User: The target is a bacterial AdoMet activation domain-containing protein: MPAFFHHILDDFLTPAFLEEVRSKFHFSETHRMELRTVAKRMLPLMRKEAFWERKKYRMSGQCPAAESDCVSEIVVMSLGRGIDCLQETYEKRELLLSSYMVETLAGEILMRGYEAYRQYIENETGLYVAGYHFPGGEENFPLSMLPDLLKECSLQITCNDAFCMIPNKSVAFIAELTYHENVHCKSICFGCNNKDCPNRMRDENRQ

The starting binder is a nanobody: EVQLVESGGGLVQAGGSLRLSCVASGIDDDEDVMAWYRQPPGNERDWVATILPGGTRYADSVKGRFTVSRDNAKNTLYLQMNSLEPEDTATYYCWDFFDNIWGQGTLVTVSS

This is the structural model for those sequences.
Amino acid sequence: MPAFFHHILDDFLTPAFLEEVRSKFHFSETHRMELRTVAKRMLPLMRKEAFWERKKYRMSGQCPAAESDCVSEIVVMSLGRGIDCLQETYEKRELLLSSYMVETLAGEILMRGYEAYRQYIENETGLYVAGYHFPGGEENFPLSMLPDLLKECSLQITCNDAFCMIPNKSVAFIAELTYHENVHCKSICFGCNNKDCPNRMRDENRQ
Amino acid sequence: EVQLVESGGGLVQAGGSLRLSCVASGIDDDEDVMAWYRQPPGNERDWVATILPGGTRYADSVKGRFTVSRDNAKNTLYLQMNSLEPEDTATYYCWDFFDNIWGQGTLVTVSS
């Protein structure tokens, strides 16, 4: 496994990260200890089971971010099945706040996965990420493409008939890669219809 | 089935030149992204240069001295190394980006 994915969990239990999640998702100050407890239970499971894979991919259409050639790849990142089981345990016990904390903590780590991927590409491969494309996240990239993308990229991830990935805390995307160093990479929020993240008073292009 | 084989390494005096070759076999896509890396003795592997259709990039430490190119007819990637310095001493590896395949490496020693 390339080193970038190894590092996304390094700050998972830090007060700075946990406070950022608490603030972004509007957990009260009385929930700080529970958020940390949930995160402590998640970390060893993700350390054991988190993985990523990539595969060469050719989108129909042209690369829009550069005036010359781009290449593309499918990337899959997953936090593993163990935290899905933890979340299911919370739901079975009717601990719905803790279940939601698993969801938000996992989502934030996966968001850090995108930035770690970009830095890996730019620091270690001599390329730049020109853009990201998500199944279901853009009008010309429907969610119905997800099963075919997963078959081409990963043996460990499937999806169900509702296009939910298994393991559930997983993402799949196409990265456009270029050699042009002056290309400004659009954020992972580009083309997303969520014009107002839960914490709009913060820089929404961060985390 | 898919293999990358580097060659052209050896001993050279500082200020000299050397050309490395990387022959790809079992790969049917000659529009792939390829790179050179090097591992100095006792150190981690460092990126040197990347080539893809239409362009190349170089690490700052080798810009102006090294040139990467490829010959699609021979399915061969080249690294032309000029103005070699003792700091360039390393095992040089060819890497295929999409398949994540490494060659076995070729040793370059630059003597003072």

Where do they meet?

Expert: The site includes a target helix carrying Ile121, Glu124 and Thr125, the following stretch from Gly126 to Tyr128, and strand and loop residues such as Arg54, Lys56, Val71, Glu73, Leu177 and Tyr179. The nanobody engages it with all three CDRs and framework residues Tyr37 and Trp47. Numbering runs sequentially along each chain, rather than by an antibody scheme. All structures and outcomes here are computed, and none has been checked by experiment.

User: What does p.Phe97Tyr do in the binder's CDR3?

Expert: Predicted binding is stronger, and this design becomes the incumbent, the best so far. Phe97 lies against the target's Arg54, Glu73, Ile121, Thr125, Leu127 and Leu177, with a backbone hydrogen bond to Arg54. Tyrosine keeps all of this except the Leu127 contact and adds a hydrogen bond to Glu73. The likely benefit is a hydroxyl that satisfies a nearby carboxylate while the ring stays packed.

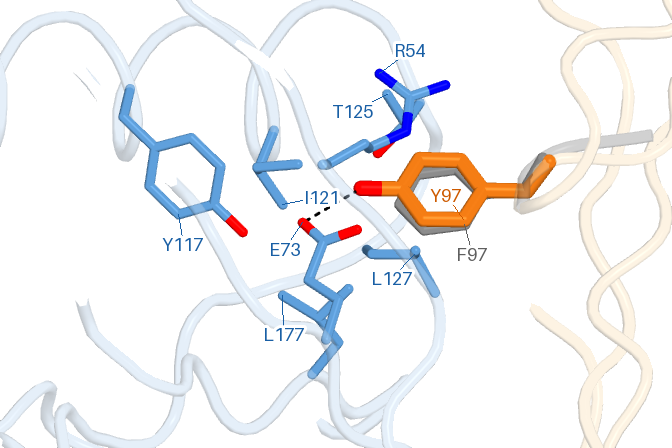
The p.Phe97Tyr mutation, old side chain gray and new orange, with target residues in blue, including Arg54, Glu73, Ile121 and Thr125. Here and below, any dashes link polar atoms that lie close in one sampled model; the text goes by what most predictions agree on, which may be fewer bonds.

User: And p.Gly55Asp, in CDR2?

Expert: Predicted affinity decreases sharply, so the incumbent stays. Gly55 only grazes the target's Tyr179, and with aspartate the model finds no reliable binding arrangement. Glycine can adopt backbone angles that other residues resist, so the loop may depend on its flexibility or small size.

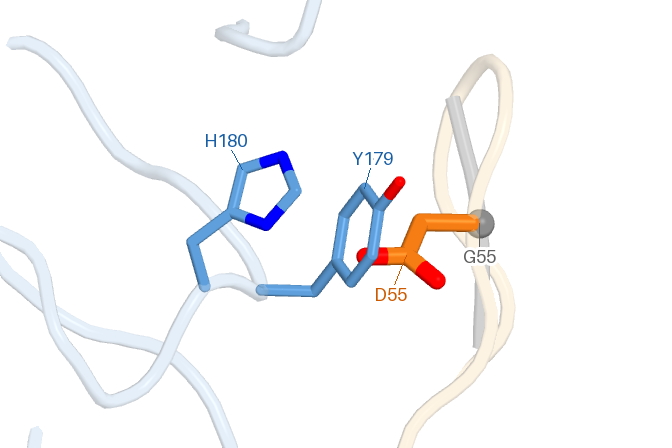
The p.Gly55Asp variant overlaid on the incumbent's pose, beside target Tyr179 and His180.

User: What about p.Asp30Tyr in CDR1 together with p.Gly55Asn?

Expert: Predicted binding is much weaker, and neither is kept. Asp30's salt bridge to the target's Arg58 disappears, and Tyr30 finds no lasting partner. Asn55 rests against the target's Tyr179 and hydrogen-bonds to it, but the binder's Gly54 loses its backbone bond to that residue. New contacts do not guarantee a gain. The result fits a need for glycine at 55, though either mutation could be responsible.

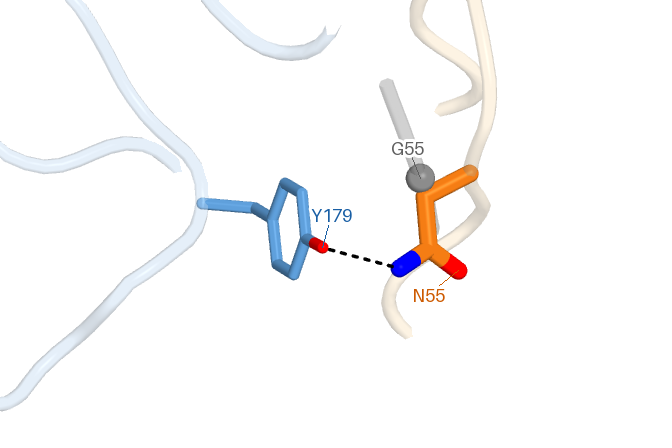
The p.Gly55Asn mutation beside target Tyr179.

User: How does p.Asp30Glu fare alone?

Expert: Predicted binding is essentially unchanged, and the incumbent keeps Asp30. Glutamate has the same charge on a longer side chain, yet it gives up the salt bridge to the target's Arg58 and makes no consistent contact. That bridge therefore seems to contribute little, which points tentatively to Asn55, or the bulk of Tyr30, in the previous trial.

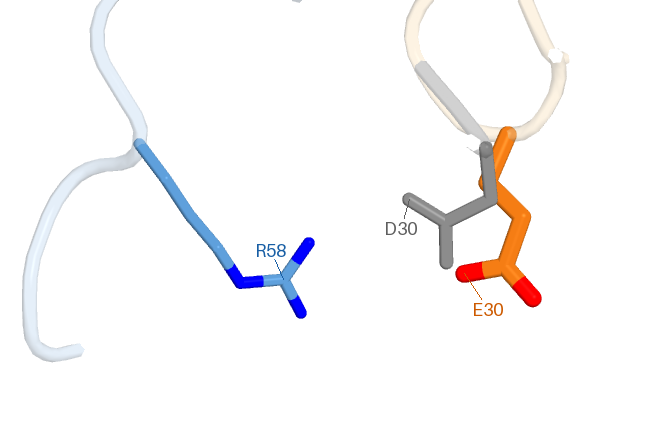
The p.Asp30Glu mutation with target Arg58.

User: Suppose CDR2 takes p.Gly54Ser and p.Thr56Arg.

Expert: The pair leaves predicted affinity about the same and is not carried forward. Gly54's backbone bond to the target's Tyr179 gives way to Ser54 touching the target's Asp69 and hydrogen-bonding to its backbone. Arg56, like the threonine before it, only brushes Tyr179, while the binder's Leu52 loses contact with that ring. Gains and losses may simply cancel.

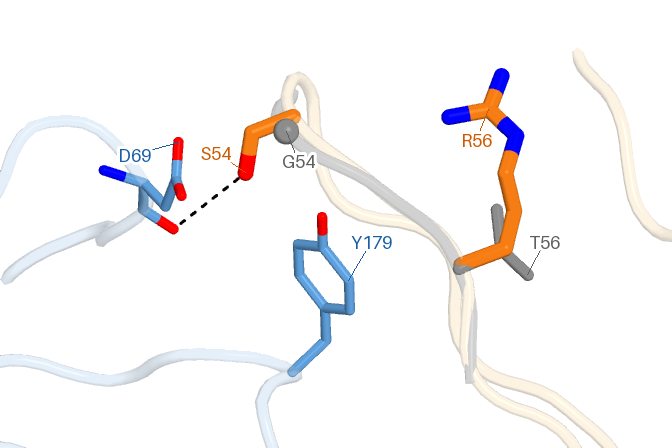
The p.Gly54Ser and p.Thr56Arg mutations with target Asp69 and Tyr179.

User: What happens with p.Phe98Gln in CDR3?

Expert: Predicted binding is greatly reduced, so Phe98 stays. In the incumbent, its ring lies against the target's Lys56 and Val71, whereas the glutamine variant has no dependable placement. Valine and the hydrocarbon stem of lysine offer a nonpolar surface, which a flexible, polar amide probably covers poorly.

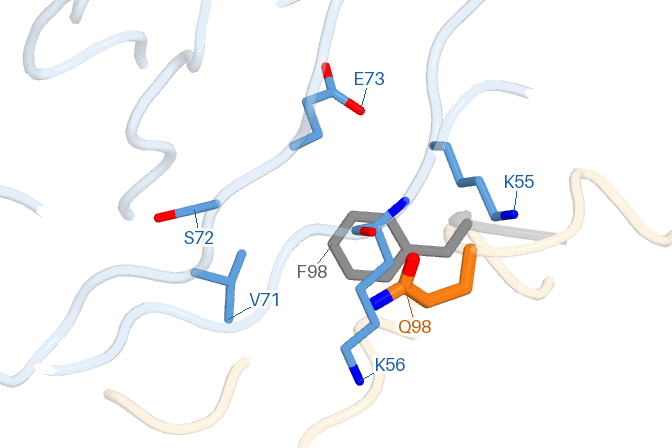
The p.Phe98Gln variant overlaid on the incumbent's pose, near target Lys56, Val71 and Glu73.

User: And p.Tyr97Asp?

Expert: Predicted affinity decreases steeply, and Tyr97 is retained. No convincing complex emerges with aspartate. It lacks the ring that meets the target's Ile121, Thr125 and Leu177, and it would put a negative charge near Glu73, where tyrosine makes a hydrogen bond. Lost packing and charge repulsion are both plausible causes.

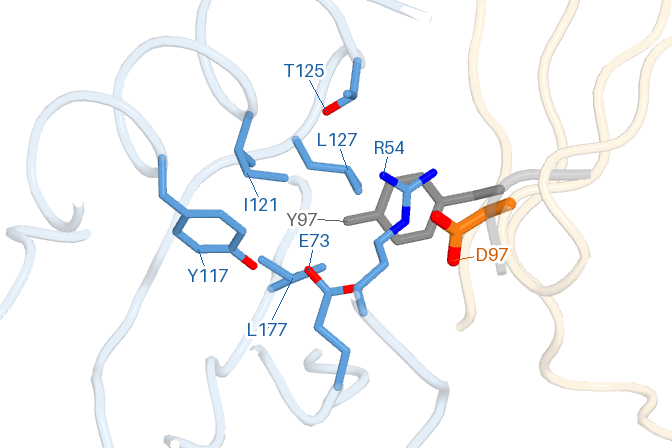
The p.Tyr97Asp variant overlaid on the incumbent's pose, among target Arg54, Glu73, Ile121, Thr125 and Leu177.

User: What comes of p.Glu31Asp in CDR1 with p.Arg57Asp in CDR2?

Expert: Predicted binding is far weaker, and both are dropped. The model cannot place this variant with confidence. Glu31 only skims the target's Lys56, Arg58 and Val71. Arg57 does much more, lying along Gly126, Tyr128 and Tyr179 and hydrogen-bonding to Tyr128 and the Gly126 backbone. A short, acidic side chain is unlikely to replace that, making position 57 the likelier cause, although the trial does not isolate it.

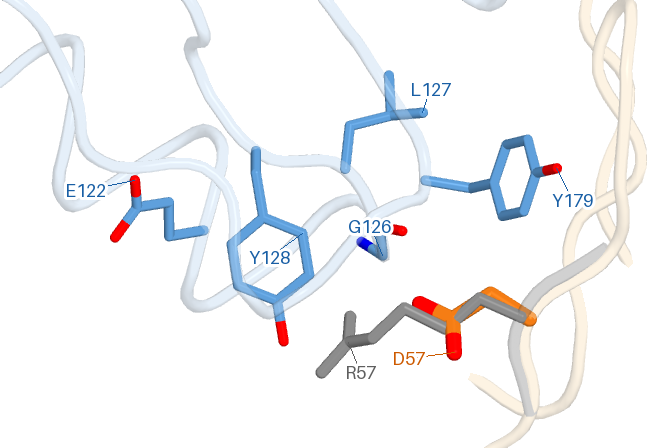
The p.Arg57Asp change overlaid on the incumbent's pose, with target Gly126, Tyr128 and Tyr179.

User: How about p.Phe98Ile?

Expert: There is a large decrease in predicted affinity, and the incumbent stands. Phe98's packing on the target's Lys56 and Val71 gives way to an uncertain pose. Since isoleucine is also hydrophobic, that property alone seems insufficient. The reach and flat face of the ring probably matter too.

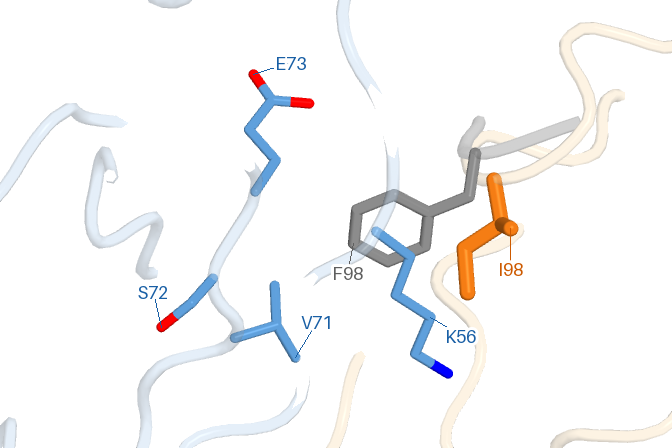
The p.Phe98Ile variant overlaid on the incumbent's pose, near target Lys56 and Val71.

User: What if p.Thr50Leu and p.Gly55Asp are combined in CDR2?

Expert: Predicted binding is strongly reduced, so neither is adopted. Thr50 hydrogen-bonds to the backbone of the target's Thr125 and touches Leu127, and leucine has no hydroxyl to offer. The variant has no settled pose, but Asp55 alone already has that effect, so the cost of Leu50 remains unknown.

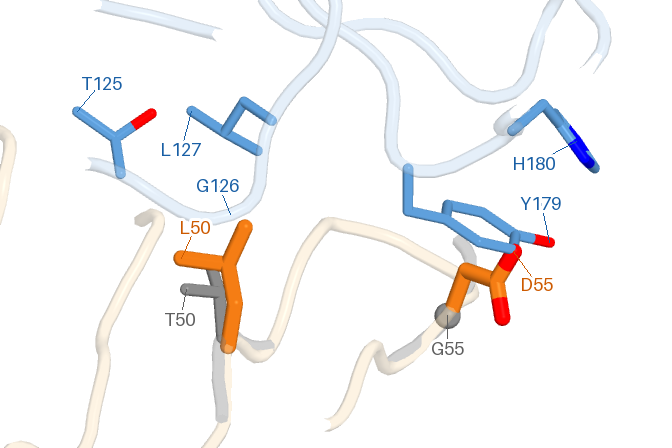
The p.Thr50Leu and p.Gly55Asp variant overlaid on the incumbent's pose, with target Thr125, Leu127 and Tyr179.

User: And p.Asp32His in CDR1 with p.Leu52Asp in CDR2?

Expert: Predicted binding is much weaker with this pair, which is discarded. Asp32 sits at the fringe, near the target's Lys56, while Leu52 nestles against Leu127, Thr178 and Tyr179. The variant yields no trustworthy complex. Pressing a charge against that largely nonpolar patch is probably costly, though His32 may contribute.

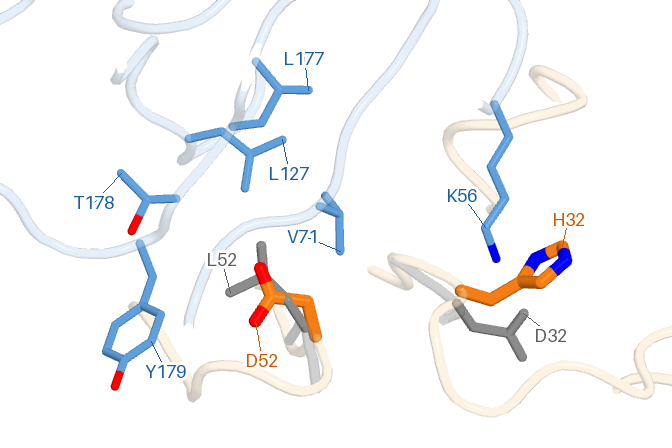
The p.Leu52Asp and p.Asp32His variant overlaid on the incumbent's pose, with target Lys56, Leu127, Thr178 and Tyr179.

User: What does p.Phe98Ser give?

Expert: Predicted affinity decreases greatly, and the incumbent is unchanged. The model again fails to settle on a complex. Serine is small and polar, and presumably leaves bare the surface of the target's Lys56 and Val71 that phenylalanine covers.

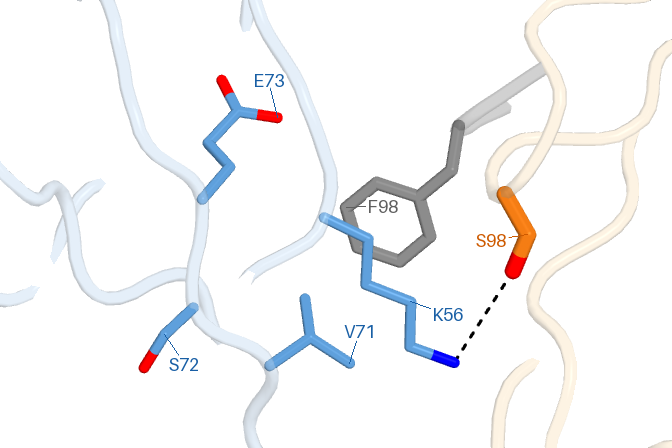
The p.Phe98Ser mutation with target Lys56, Val71, Ser72 and Glu73.

User: And p.Phe98Asn?

Expert: Predicted binding is far weaker here too, so Phe98 remains. Asparagine gives no credible pose to replace the ring's packing on the target's Lys56 and Val71. Glutamine, isoleucine, serine and asparagine differ in size and polarity, but all lack a broad aromatic face, which is the simplest shared explanation.

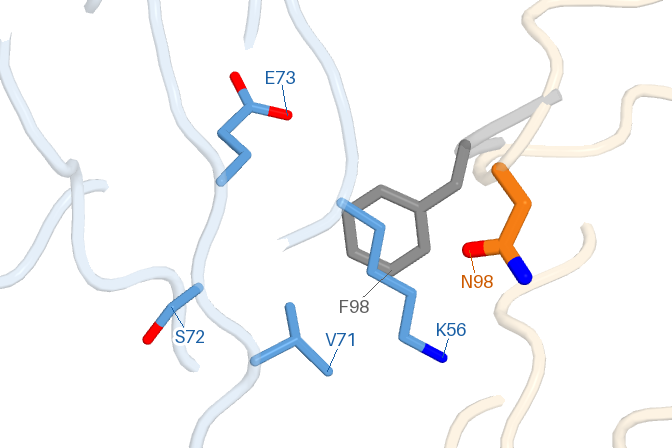
The p.Phe98Asn mutation near target Lys56, Val71 and Glu73.

User: What is the effect of p.Pro53Leu in CDR2?

Expert: Predicted binding is improved, making this the new incumbent, with Tyr97 and Leu53. Proline touches the target's Val71, and leucine keeps that contact while extending to Asp69. Elsewhere, the binder's Asp32 gains packing on Val71 and Leu52 on Leu177, while Gly54 loses its backbone bond to Tyr179. The longer nonpolar side chain, perhaps helped by a freer backbone, appears to give a closer fit that outweighs the lost bond.

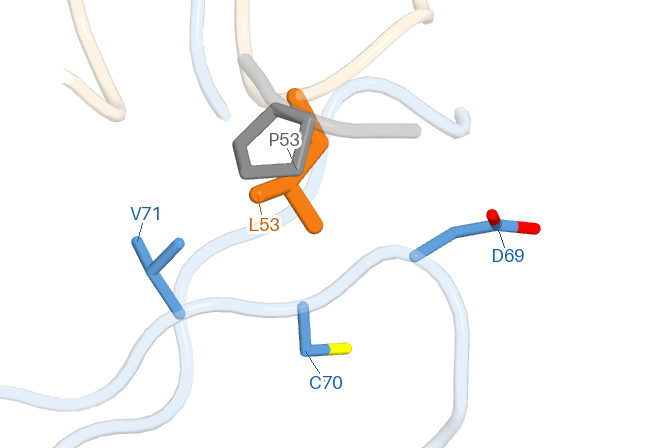
The p.Pro53Leu mutation with target Asp69, Cys70 and Val71.

User: What about p.Gly54Arg in CDR2 with p.Asp99Glu in CDR3?

Expert: Predicted affinity increases, and both join the incumbent. Gly54 has no steady partner by now, and Arg54 in the binder only brushes the target's Tyr179. Position 99 makes no lasting contact with either side chain. The shifts are in CDR1: Asp29 and Glu31 gain salt bridges to the target's Lys56, and Glu31 packs on Val71, as Asp32 loses both kinds of contact. The mutated residues' own contacts do not explain the gain, and neither can be credited separately.

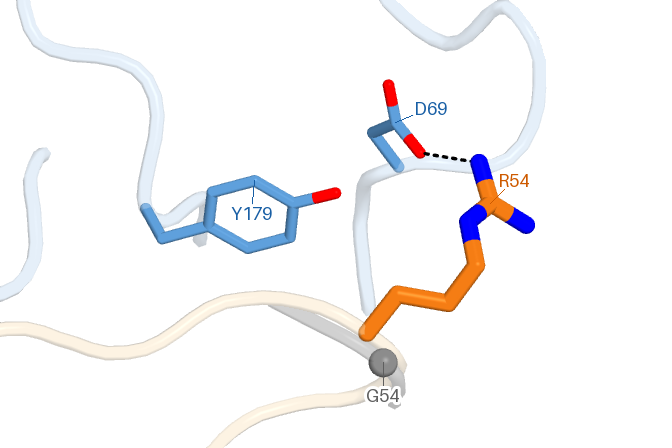
The p.Gly54Arg mutation with target Asp69 and Tyr179.

User: Which design is best overall?

Expert: The one carrying p.Pro53Leu, p.Gly54Arg, p.Phe97Tyr and p.Asp99Glu. Its predicted binding is far stronger than that of the starting nanobody, and its interface is modelled with confidence.

Its sequence is: EVQLVESGGGLVQAGGSLRLSCVASGIDDDEDVMAWYRQPPGNERDWVATILLRGTRYADSVKGRFTVSRDNAKNTLYLQMNSLEPEDTATYYCWDYFENIWGQGTLVTVSS

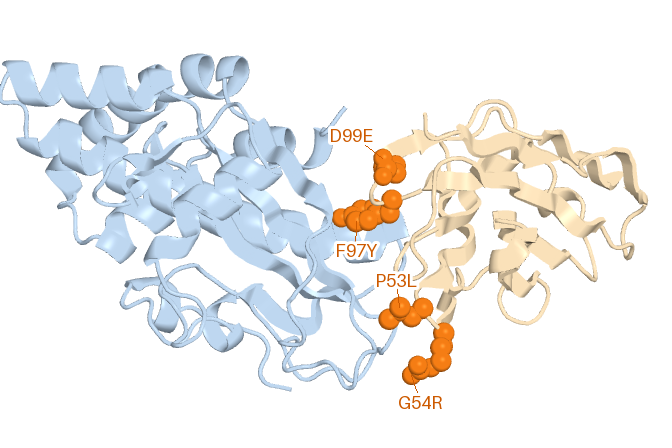
The whole final complex, with the target pale blue, the binder pale orange and the side chains that differ from the start as orange spheres.

User: What does this target want from a binder?

Expert: The predictions favor two aromatic residues in CDR3: tyrosine at 97, to pack on the target's Ile121, Thr125 and Leu177 while bonding to Glu73, and phenylalanine at 98, to cover Lys56 and Val71. In CDR2 they favor leucine at 53, against target residues Asp69 to Val71, and glycine at 55. Arg54 and Glu99 in the binder are supported only as a pair.

Nonpolar Leu52 and long, hydrogen-bonding Arg57 also look worth keeping, though that evidence comes from paired mutations. The binder's Tyr37, Trp47, Thr50 and Trp95 hold the target around Glu124 and Thr125, and acidic CDR1 residues meet Lys56 and Arg58, but their individual importance is mostly untested.

The predictions argue against losing the ring at 97 or 98, against aspartate at 55 and, less certainly, against asparagine at 55 or aspartate at 52 or 57.